# Shaping a minibinder for a head-tail adaptor protein

A surface that mixes aromatic rings and oily side chains with charged groups poses a double problem: a binder must cover the nonpolar parts closely while leaving each charge with water or a suitable partner. The site considered here, on a head-tail adaptor protein from the Terrabacteria group, is such a surface.

The target sequence, possibly one domain of the protein: MGYFTNLLTQRAVLKTVNGSDSDGRPNIIALDEIDCRIEFKHSLTVNSQGQELTSSGRLYTESVVKVDDILEIKDKEFKVINVNPYYPLADSICAVNEVYFA

The starting design, a 73-residue minibinder: SRPNKFIDMLDSFMGILFDDGEFDTAAQILGVLAELLPVDKDKVKKIMRKFLARAKKIPGVDSLIKGFEEALN

Modelled complex:
């Protein structure tokens, strides 16, 4: 049982992406409903390619999320652009992921 | 350090909860913050004082205010 068990009361669908299909579209390998807490708020970030991007929001989840995964929130799709894991103690298990999406 | 970054995240998360009026959840996060006092007492107390000041401006959250005051003493 984690620090955030029962505290993340909102829902989203995580579409796990593994590369691209033959048409160049994201290759969706899993769909999972995740528990989360969402804040829609624009902020500036810089991706791994050095591009300035404006995020549409962030969410907190205990679920594993990777950059380029797709989040469905209220029937809209967003691309994960950054993930920040948080650890309460040295060498502890990750307590929560902070996920920025656009 | 990892624990200090976790404290920063809890600060942000508490802000979201206050903005959304989720004060029962905020009280639970206060408990988590109190556990982190040994990590950086001044930083944790500064965050607690900030949210105590916000809570005092909100009607109907007396138990949350009491929780903050007890944690700071």
């Amino acid at each position: 049982m984690g620090y955030f068990t029962n505290l993340l009361t909102q829902r989203a669908v995580l579409k796990t992406v593994n590369g691209s299909d033959s048409d160049g579209r994201p290759n969706i390998i899993a769909l999972d409903e995740i528990d989360c807490r969402i804040e829609f708020k624009h902020s500036l970030t810089v991706n791994s390619q050095g591009q300035e991007l404006t995020s549409s929001g962030r969410l907190y989840t205990e679920s594993v999320v990777k950059v380029d995964d797709i989040l469905e929130i209220k029937d809209k799709e967003f691309k994960v652009i950054n993930v920040n894991p948080y650890y309460p103690l040295a060498d502890s298990i990750c307590a929560v992921n902070e996920v920025y999406f656009a | 350090s990892r624990p200090n970054k976790f404290i920063d995240m809890l600060d942000s998360f508490m802000g979201i909860l206050f903005d959304d009026g989720e004060f029962d959840t905020a009280a639970q996060i206060l408990g988590v913050l109190a556990e982190l006092l040994p990590v950086d007492k001044d930083k944790v107390k500064k965050i607690m004082r900030k949210f105590l000041a916000r809570a005092k401006k909100i009607p109907g959250v007396d138990s949350l205010i009491k929780g903050f005051e007890e944690a700071l003493n």

All structures here are computed, and every verdict on binding comes from a calculated interface score rather than an experiment. Each round makes one or more replacements in the best design so far and is judged against that design.

## The first helix and the aromatic patch

Round 1. Binder M9, in the first helix, rests against target F4, Y60, Y86 and V96. What does M9→V do?

Result: The replacement is predicted to be harmful and is dropped. No reliable bound structure emerges. Valine probably lacks the reach and flexibility that let methionine fit among these rings.

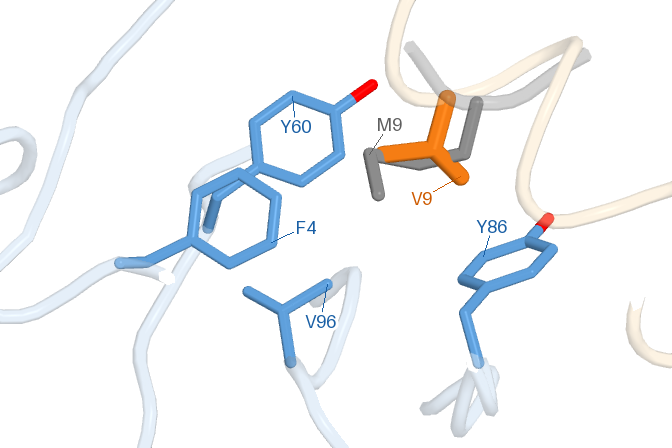
M9→V is shown with target F4, Y60, Y86 and V96, the old side chain in gray, the new one in orange and the target residues in blue. Throughout, dashed lines are the polar contacts of just the one model drawn; some don't hold up in repeat predictions, and the text doesn't count them.

Round 2. One turn along, binder F13 lies against target F4, L8, R37 and Y60. How does F13→L fare?

Result: It scores below the starting design, so F13 stays. The binder's placement becomes uncertain. Leucine is also nonpolar, but it may be a poor substitute for a broad, flat ring.

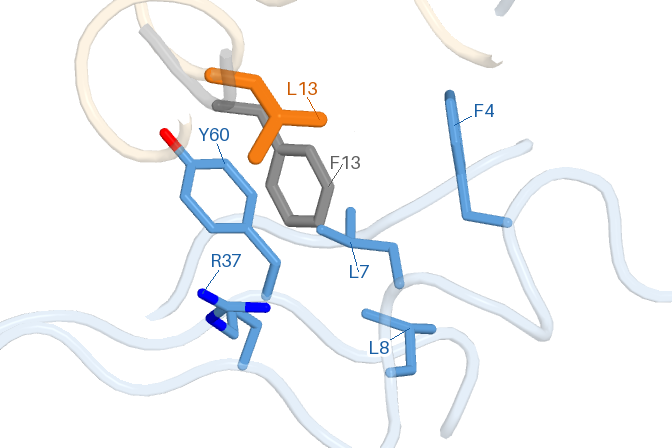
F13→L appears among target F4, L7, L8, R37 and Y60.

Round 3. Binder F6, in the same helix, nestles among target F4, Y86, Y87, P88 and A95. What follows from F6→V?

Result: The variant is far inferior by the score and is set aside. It cannot be placed with confidence, plausibly because valine leaves much of the ring's space empty.

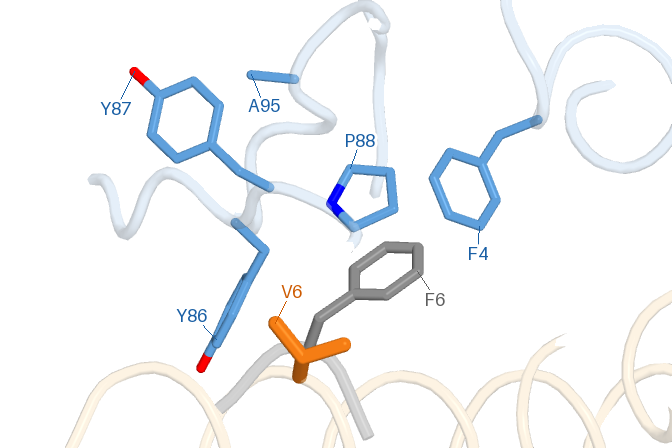
F6→V is drawn with target F4, Y86, Y87, P88 and A95.

Round 4. Binder R2, at the start of the first helix, leans on target Y87, while binder F13 meets target F4, L8, R37 and Y60. What happens with R2→Q and F13→Y together?

Result: The pair scores below the starting design and is not kept. There is no trustworthy model of the complex, and this round cannot separate the lost charge from the added hydroxyl.

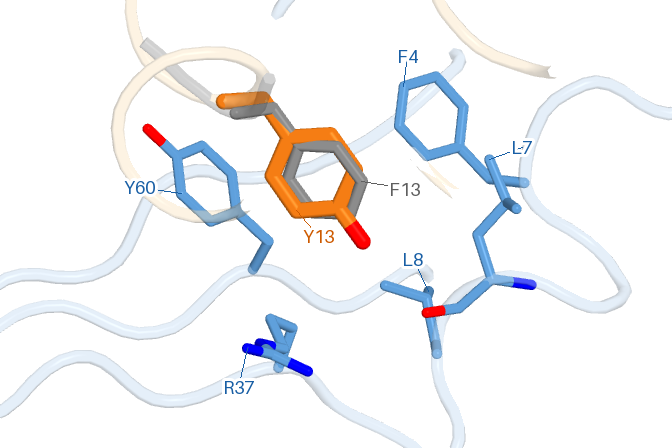
F13→Y is shown beside target F4, L7, L8, R37 and Y60.

## The second helix and the edges of the site

Round 5. Binder V32, in the second helix, contacts target Y3. Does V32→L make a difference?

Result: The replacement is predicted to be harmless, scoring about the same, and V32 stays. Leucine also contacts target Y3, which suggests that the extra carbon fits but adds little.

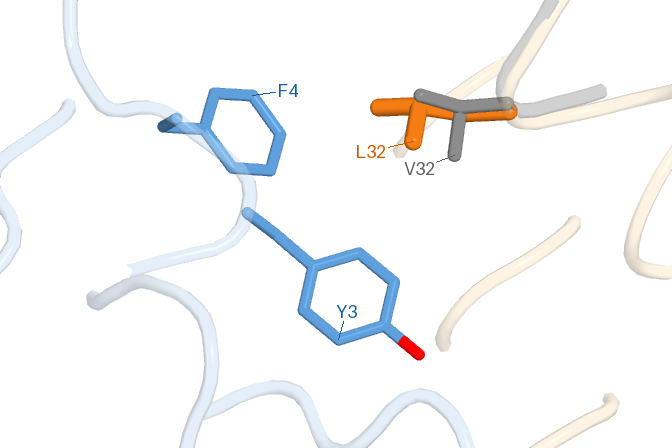
V32→L appears next to target Y3 and F4.

Round 6. Binder R2 rests on target Y87, and binder E22, in the loop after the first helix, lies against target R37. What comes of R2→K with E22→K?

Result: The variant scores far below the starting design and is discarded. Its bound arrangement is unresolved. A positive charge beside target R37 is a likely cause, although neither replacement is tested alone.

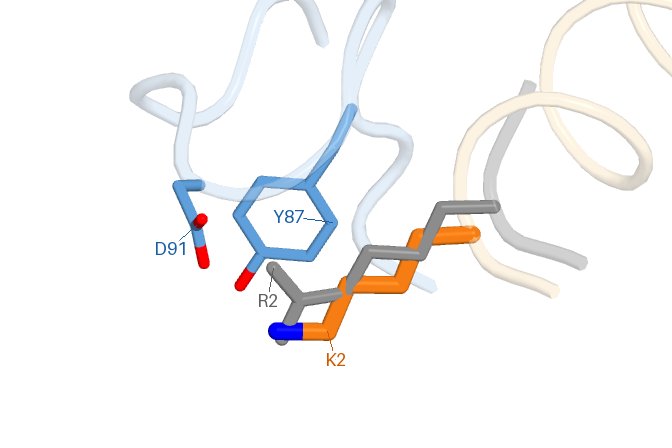
R2→K is drawn with target Y87 and D91.

Round 7. Binder L17, late in the first helix, only grazes target R37. What is the effect of L17→T?

Result: It is predicted to be very harmful, and L17 stays. No dependable complex emerges, and the faint original contact does not explain so large a loss. Threonine, polar and branched near the backbone, may disturb the binder's own helix or core.

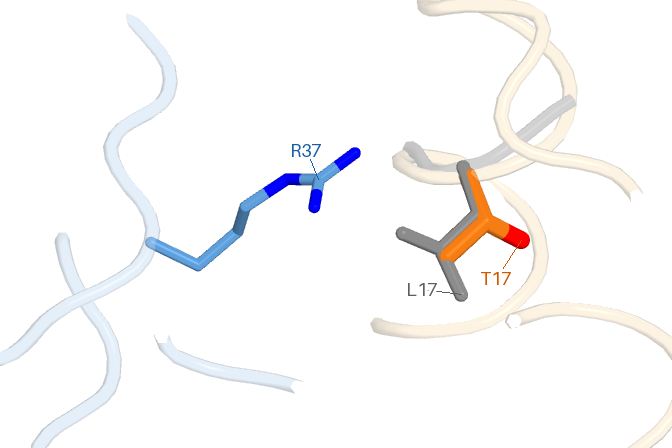
L17→T is shown near target R37.

Round 8. Binder F6 sits among target F4, Y86, Y87, P88 and A95. How does F6→L compare?

Result: It is far inferior by the score and is dropped. Again the binder has no clear position. Since both valine and leucine fall well short, this pocket appears to need the size and shape of an aromatic ring.

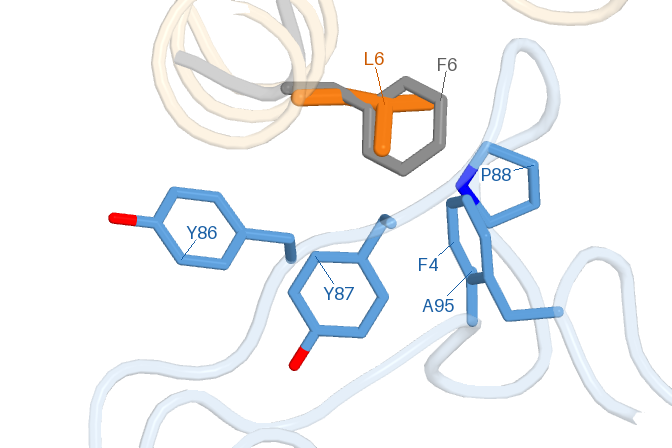
F6→L appears with target F4, Y86, Y87, P88 and A95.

Round 9. Binder I29, in the second helix, brushes target F4 and L7. What does I29→V bring?

Result: The variant scores far above the starting design and becomes the best design so far. V29 only skims target L7, but binder L10 now reaches target F4, and binder F13 gains target L7. Removing one carbon may let the neighboring side chains settle closer to the target.

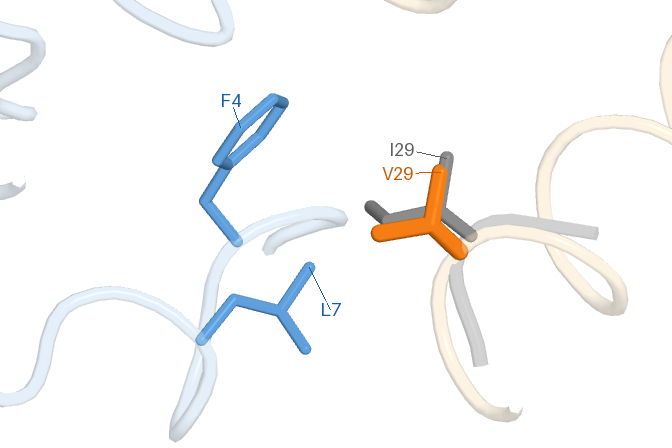
I29→V is drawn beside target F4 and L7.

## The tip and middle of the first helix

Round 10. In the V29 design, binder R2 touches target Y87 and A90 and hydrogen-bonds to the backbone of A90. How does R2→L fare?

Result: The replacement is predicted to be harmful, so R2 stays. Leucine keeps the contact with target Y87 but loses A90. Its side chain cannot donate a hydrogen bond, which probably contributes to the drop.

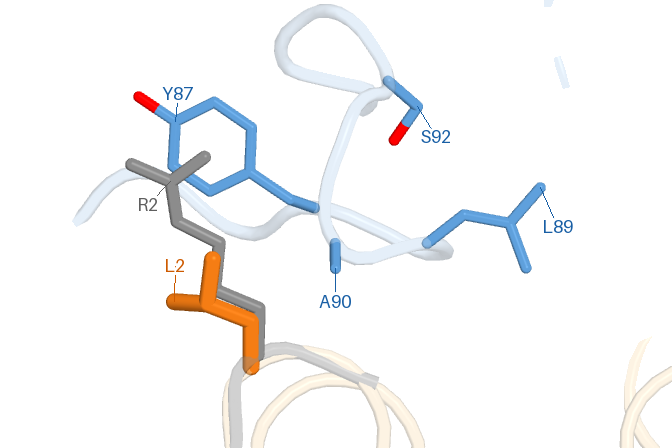
R2→L is shown with target Y87, L89, A90 and S92.

Round 11. Binder F13 now contacts target F4, L7, L8, R37 and Y60, while binder E22 only brushes target R37. What follows from F13→P with E22→Q?

Result: The pair scores far below the best design so far and is discarded. No credible bound structure is found. Proline removes the aromatic ring and interrupts helical hydrogen bonding, making it the likelier culprit, though the lost loop charge may also matter.

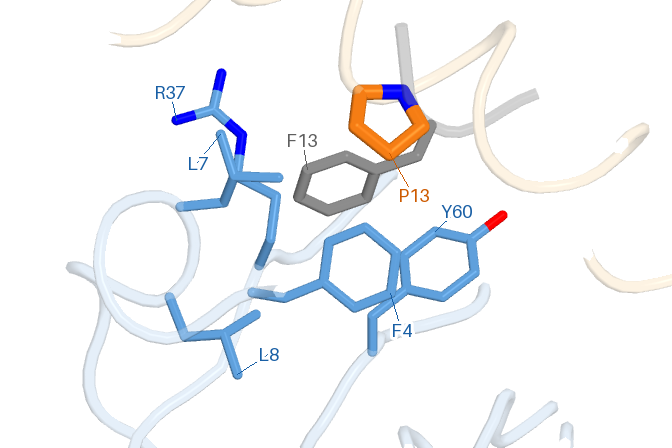
F13→P appears among target F4, L7, L8, R37 and Y60.

Round 12. Binder P3, near the helix tip, lies on target P88 and L89, and binder F13 meets target F4, L7, L8, R37 and Y60. What do P3→Y and F13→Y do together?

Result: They are predicted to be very harmful, and neither is kept. The new contacts are uncertain. Added bulk at the tip, the hydroxyl at position 13, or both could be responsible.

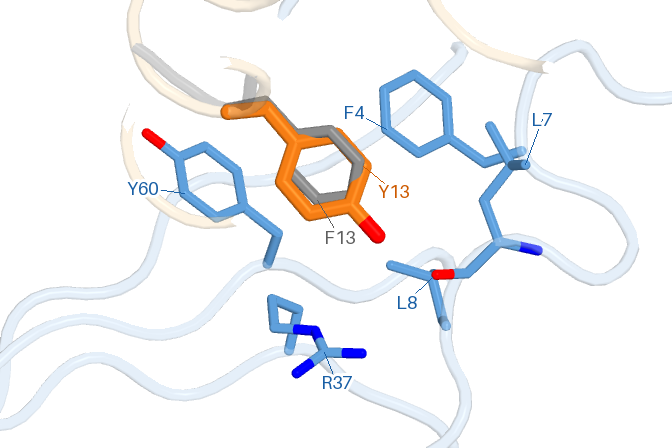
F13→Y is shown with target F4, L7, L8, R37 and Y60, the variant laid onto the earlier design's pose.

Round 13. With binder F13 among those same target neighbors, what does F13→Y do alone?

Result: It is far inferior by the score, and F13 stays. The complex cannot be modelled reliably. The hydroxyl alone is enough for a large loss, perhaps because it crowds a snug site or is buried without a partner.

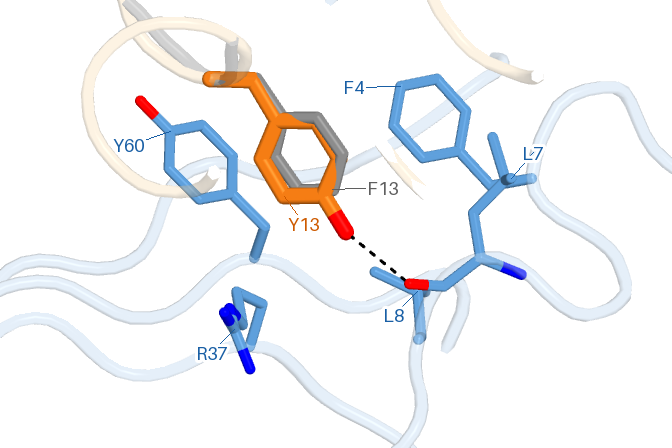
F13→Y is drawn against target F4, L7, L8, R37 and Y60.

## The second helix and the region around target R37

Round 14. Binder L36, in the second helix, makes no consistent contact with the target. What comes of L36→Y?

Result: The replacement is predicted to be helpful and is carried forward with V29. Y36 rests on target L89 and hydrogen-bonds to its backbone, and binder E35 gains a hydrogen bond to target Y3. Binder R2 loses its contact and hydrogen bond with target A90, and binder P3 leaves target P88. Tyrosine's longer reach and polar tip seem to outweigh those losses.

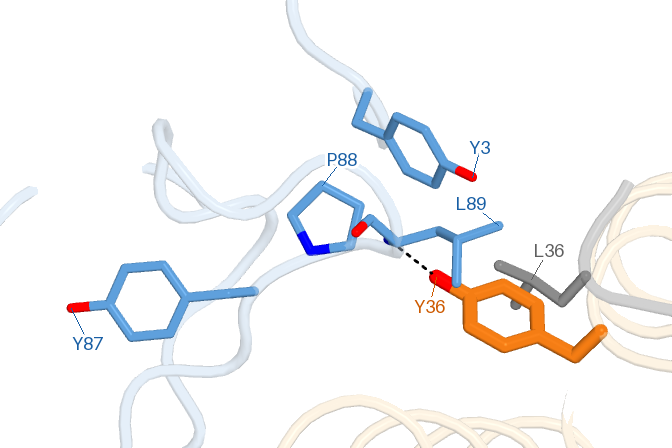
L36→Y appears with target Y3, Y87, P88 and L89.

Round 15. In the first helix, binder I16 lies against target R37, E39 and Y60, and binder D20 forms a salt bridge with target R37. How do I16→L and D20→Q fare together?

Result: The variant scores far below the best design so far and is dropped. L16 keeps the same neighbors, and Q20 hydrogen-bonds to target R37 and the backbone of target I38. Binder S12 gains hydrogen bonds to target R58 and Y60, and binder E22 settles against target R37. These gains may not repay the lost salt bridge, although leucine's different shape could also be costly.

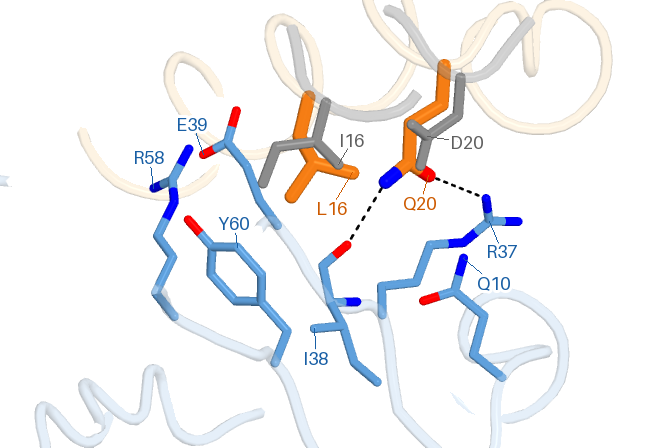
I16→L and D20→Q are shown with target Q10, R37, I38, E39, R58 and Y60.

Round 16. Binder E22 makes only glancing contact with target R37. What is the effect of E22→R?

Result: It is predicted to be very harmful and is not kept. No convincing placement emerges. Repulsion from target R37 is the likely reason, which also fits the lysine variant of round 6.

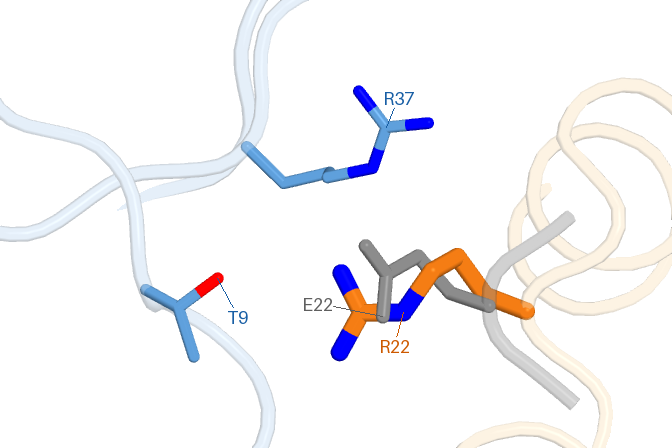
E22→R is drawn near target T9 and R37.

Round 17. Binder E22 grazes target R37, and binder V29 lightly touches target L7. What happens with E22→D and V29→A?

Result: The pair is superior by the score, and both join the best design so far. D22 lies against target R37 and forms a salt bridge with it, while A29 sits on target L7. Binder K5 gains contact with target Y86, and binder F6 trades target Y3 and A95 for V96. A better-placed charge and a closer approach are both plausible, but neither replacement can take the credit alone.

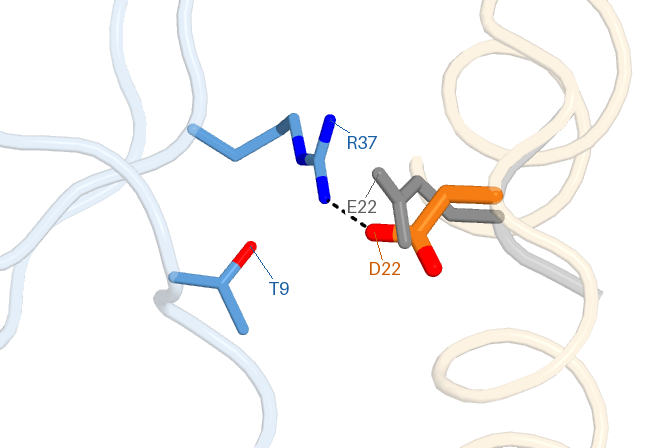
E22→D appears beside target T9 and R37.

Round 18. Binder A29 sits against target L7. What does A29→H do?

Result: It scores below the best design so far, so A29 stays. H29 contacts target F4 instead, binder F6 shifts from target V96 to A95, and binder E35 loses its hydrogen bond to target Y3. The larger, more polar ring probably nudges the helices out of position.

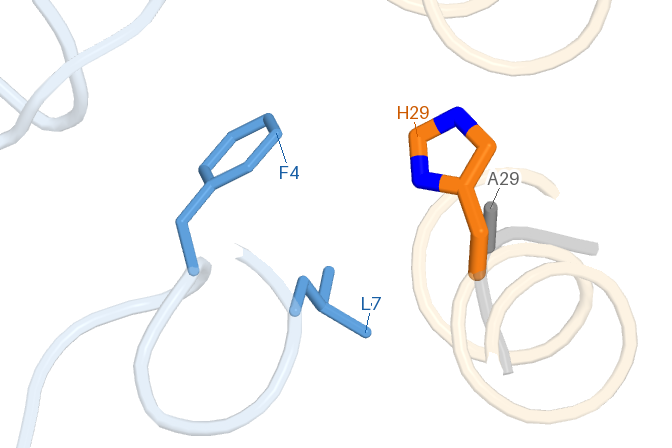
A29→H is shown with target F4 and L7.

## The whole interface

The best design overall comes from round 17 and carries E22→D, I29→A and L36→Y relative to the start. It scores far above the starting design, and its interface is predicted with confidence.

Its sequence: SRPNKFIDMLDSFMGILFDDGDFDTAAQALGVLAEYLPVDKDKVKKIMRKFLARAKKIPGVDSLIKGFEEALN

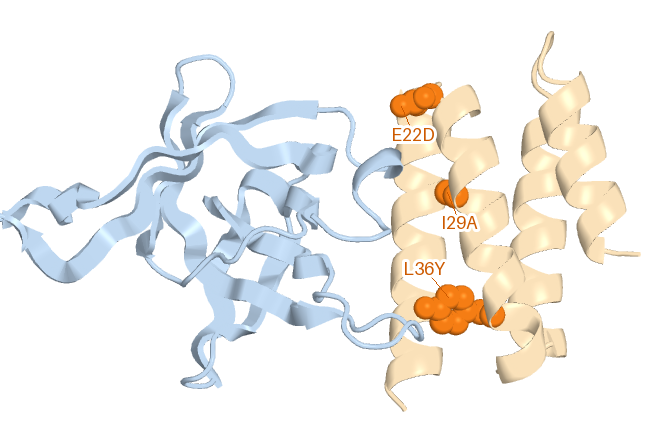
The final complex is shown with the target in pale blue, the binder in pale orange and the side chains that differ from the start as orange spheres.

The predictions favor a nonpolar stripe on the binder's first helix, with phenylalanine at 6 and 13 and methionine at 9 covering the patch around target F4, Y60 and Y86. The smaller aliphatic side chains tried at these positions are disfavored, as is tyrosine at 13. Leucine is preferred to threonine at binder position 17, possibly for the sake of the fold.

Around target R37, the predictions favor negative charge, supplied in the best design by binder D20 and D22. A positive side chain at 22 is to be avoided, and extra hydrogen bonds should not be assumed to replace the salt bridge at 20.

On the binder's second helix, they favor a small nonpolar residue at 29, facing target L7, over isoleucine or histidine, and a tyrosine at 36 that reaches the backbone of target L89. Binder position 32 accepts either valine or leucine. At the binder's tip, arginine is preferred to leucine at position 2, although the hydrogen bond that may explain this is absent from the final model.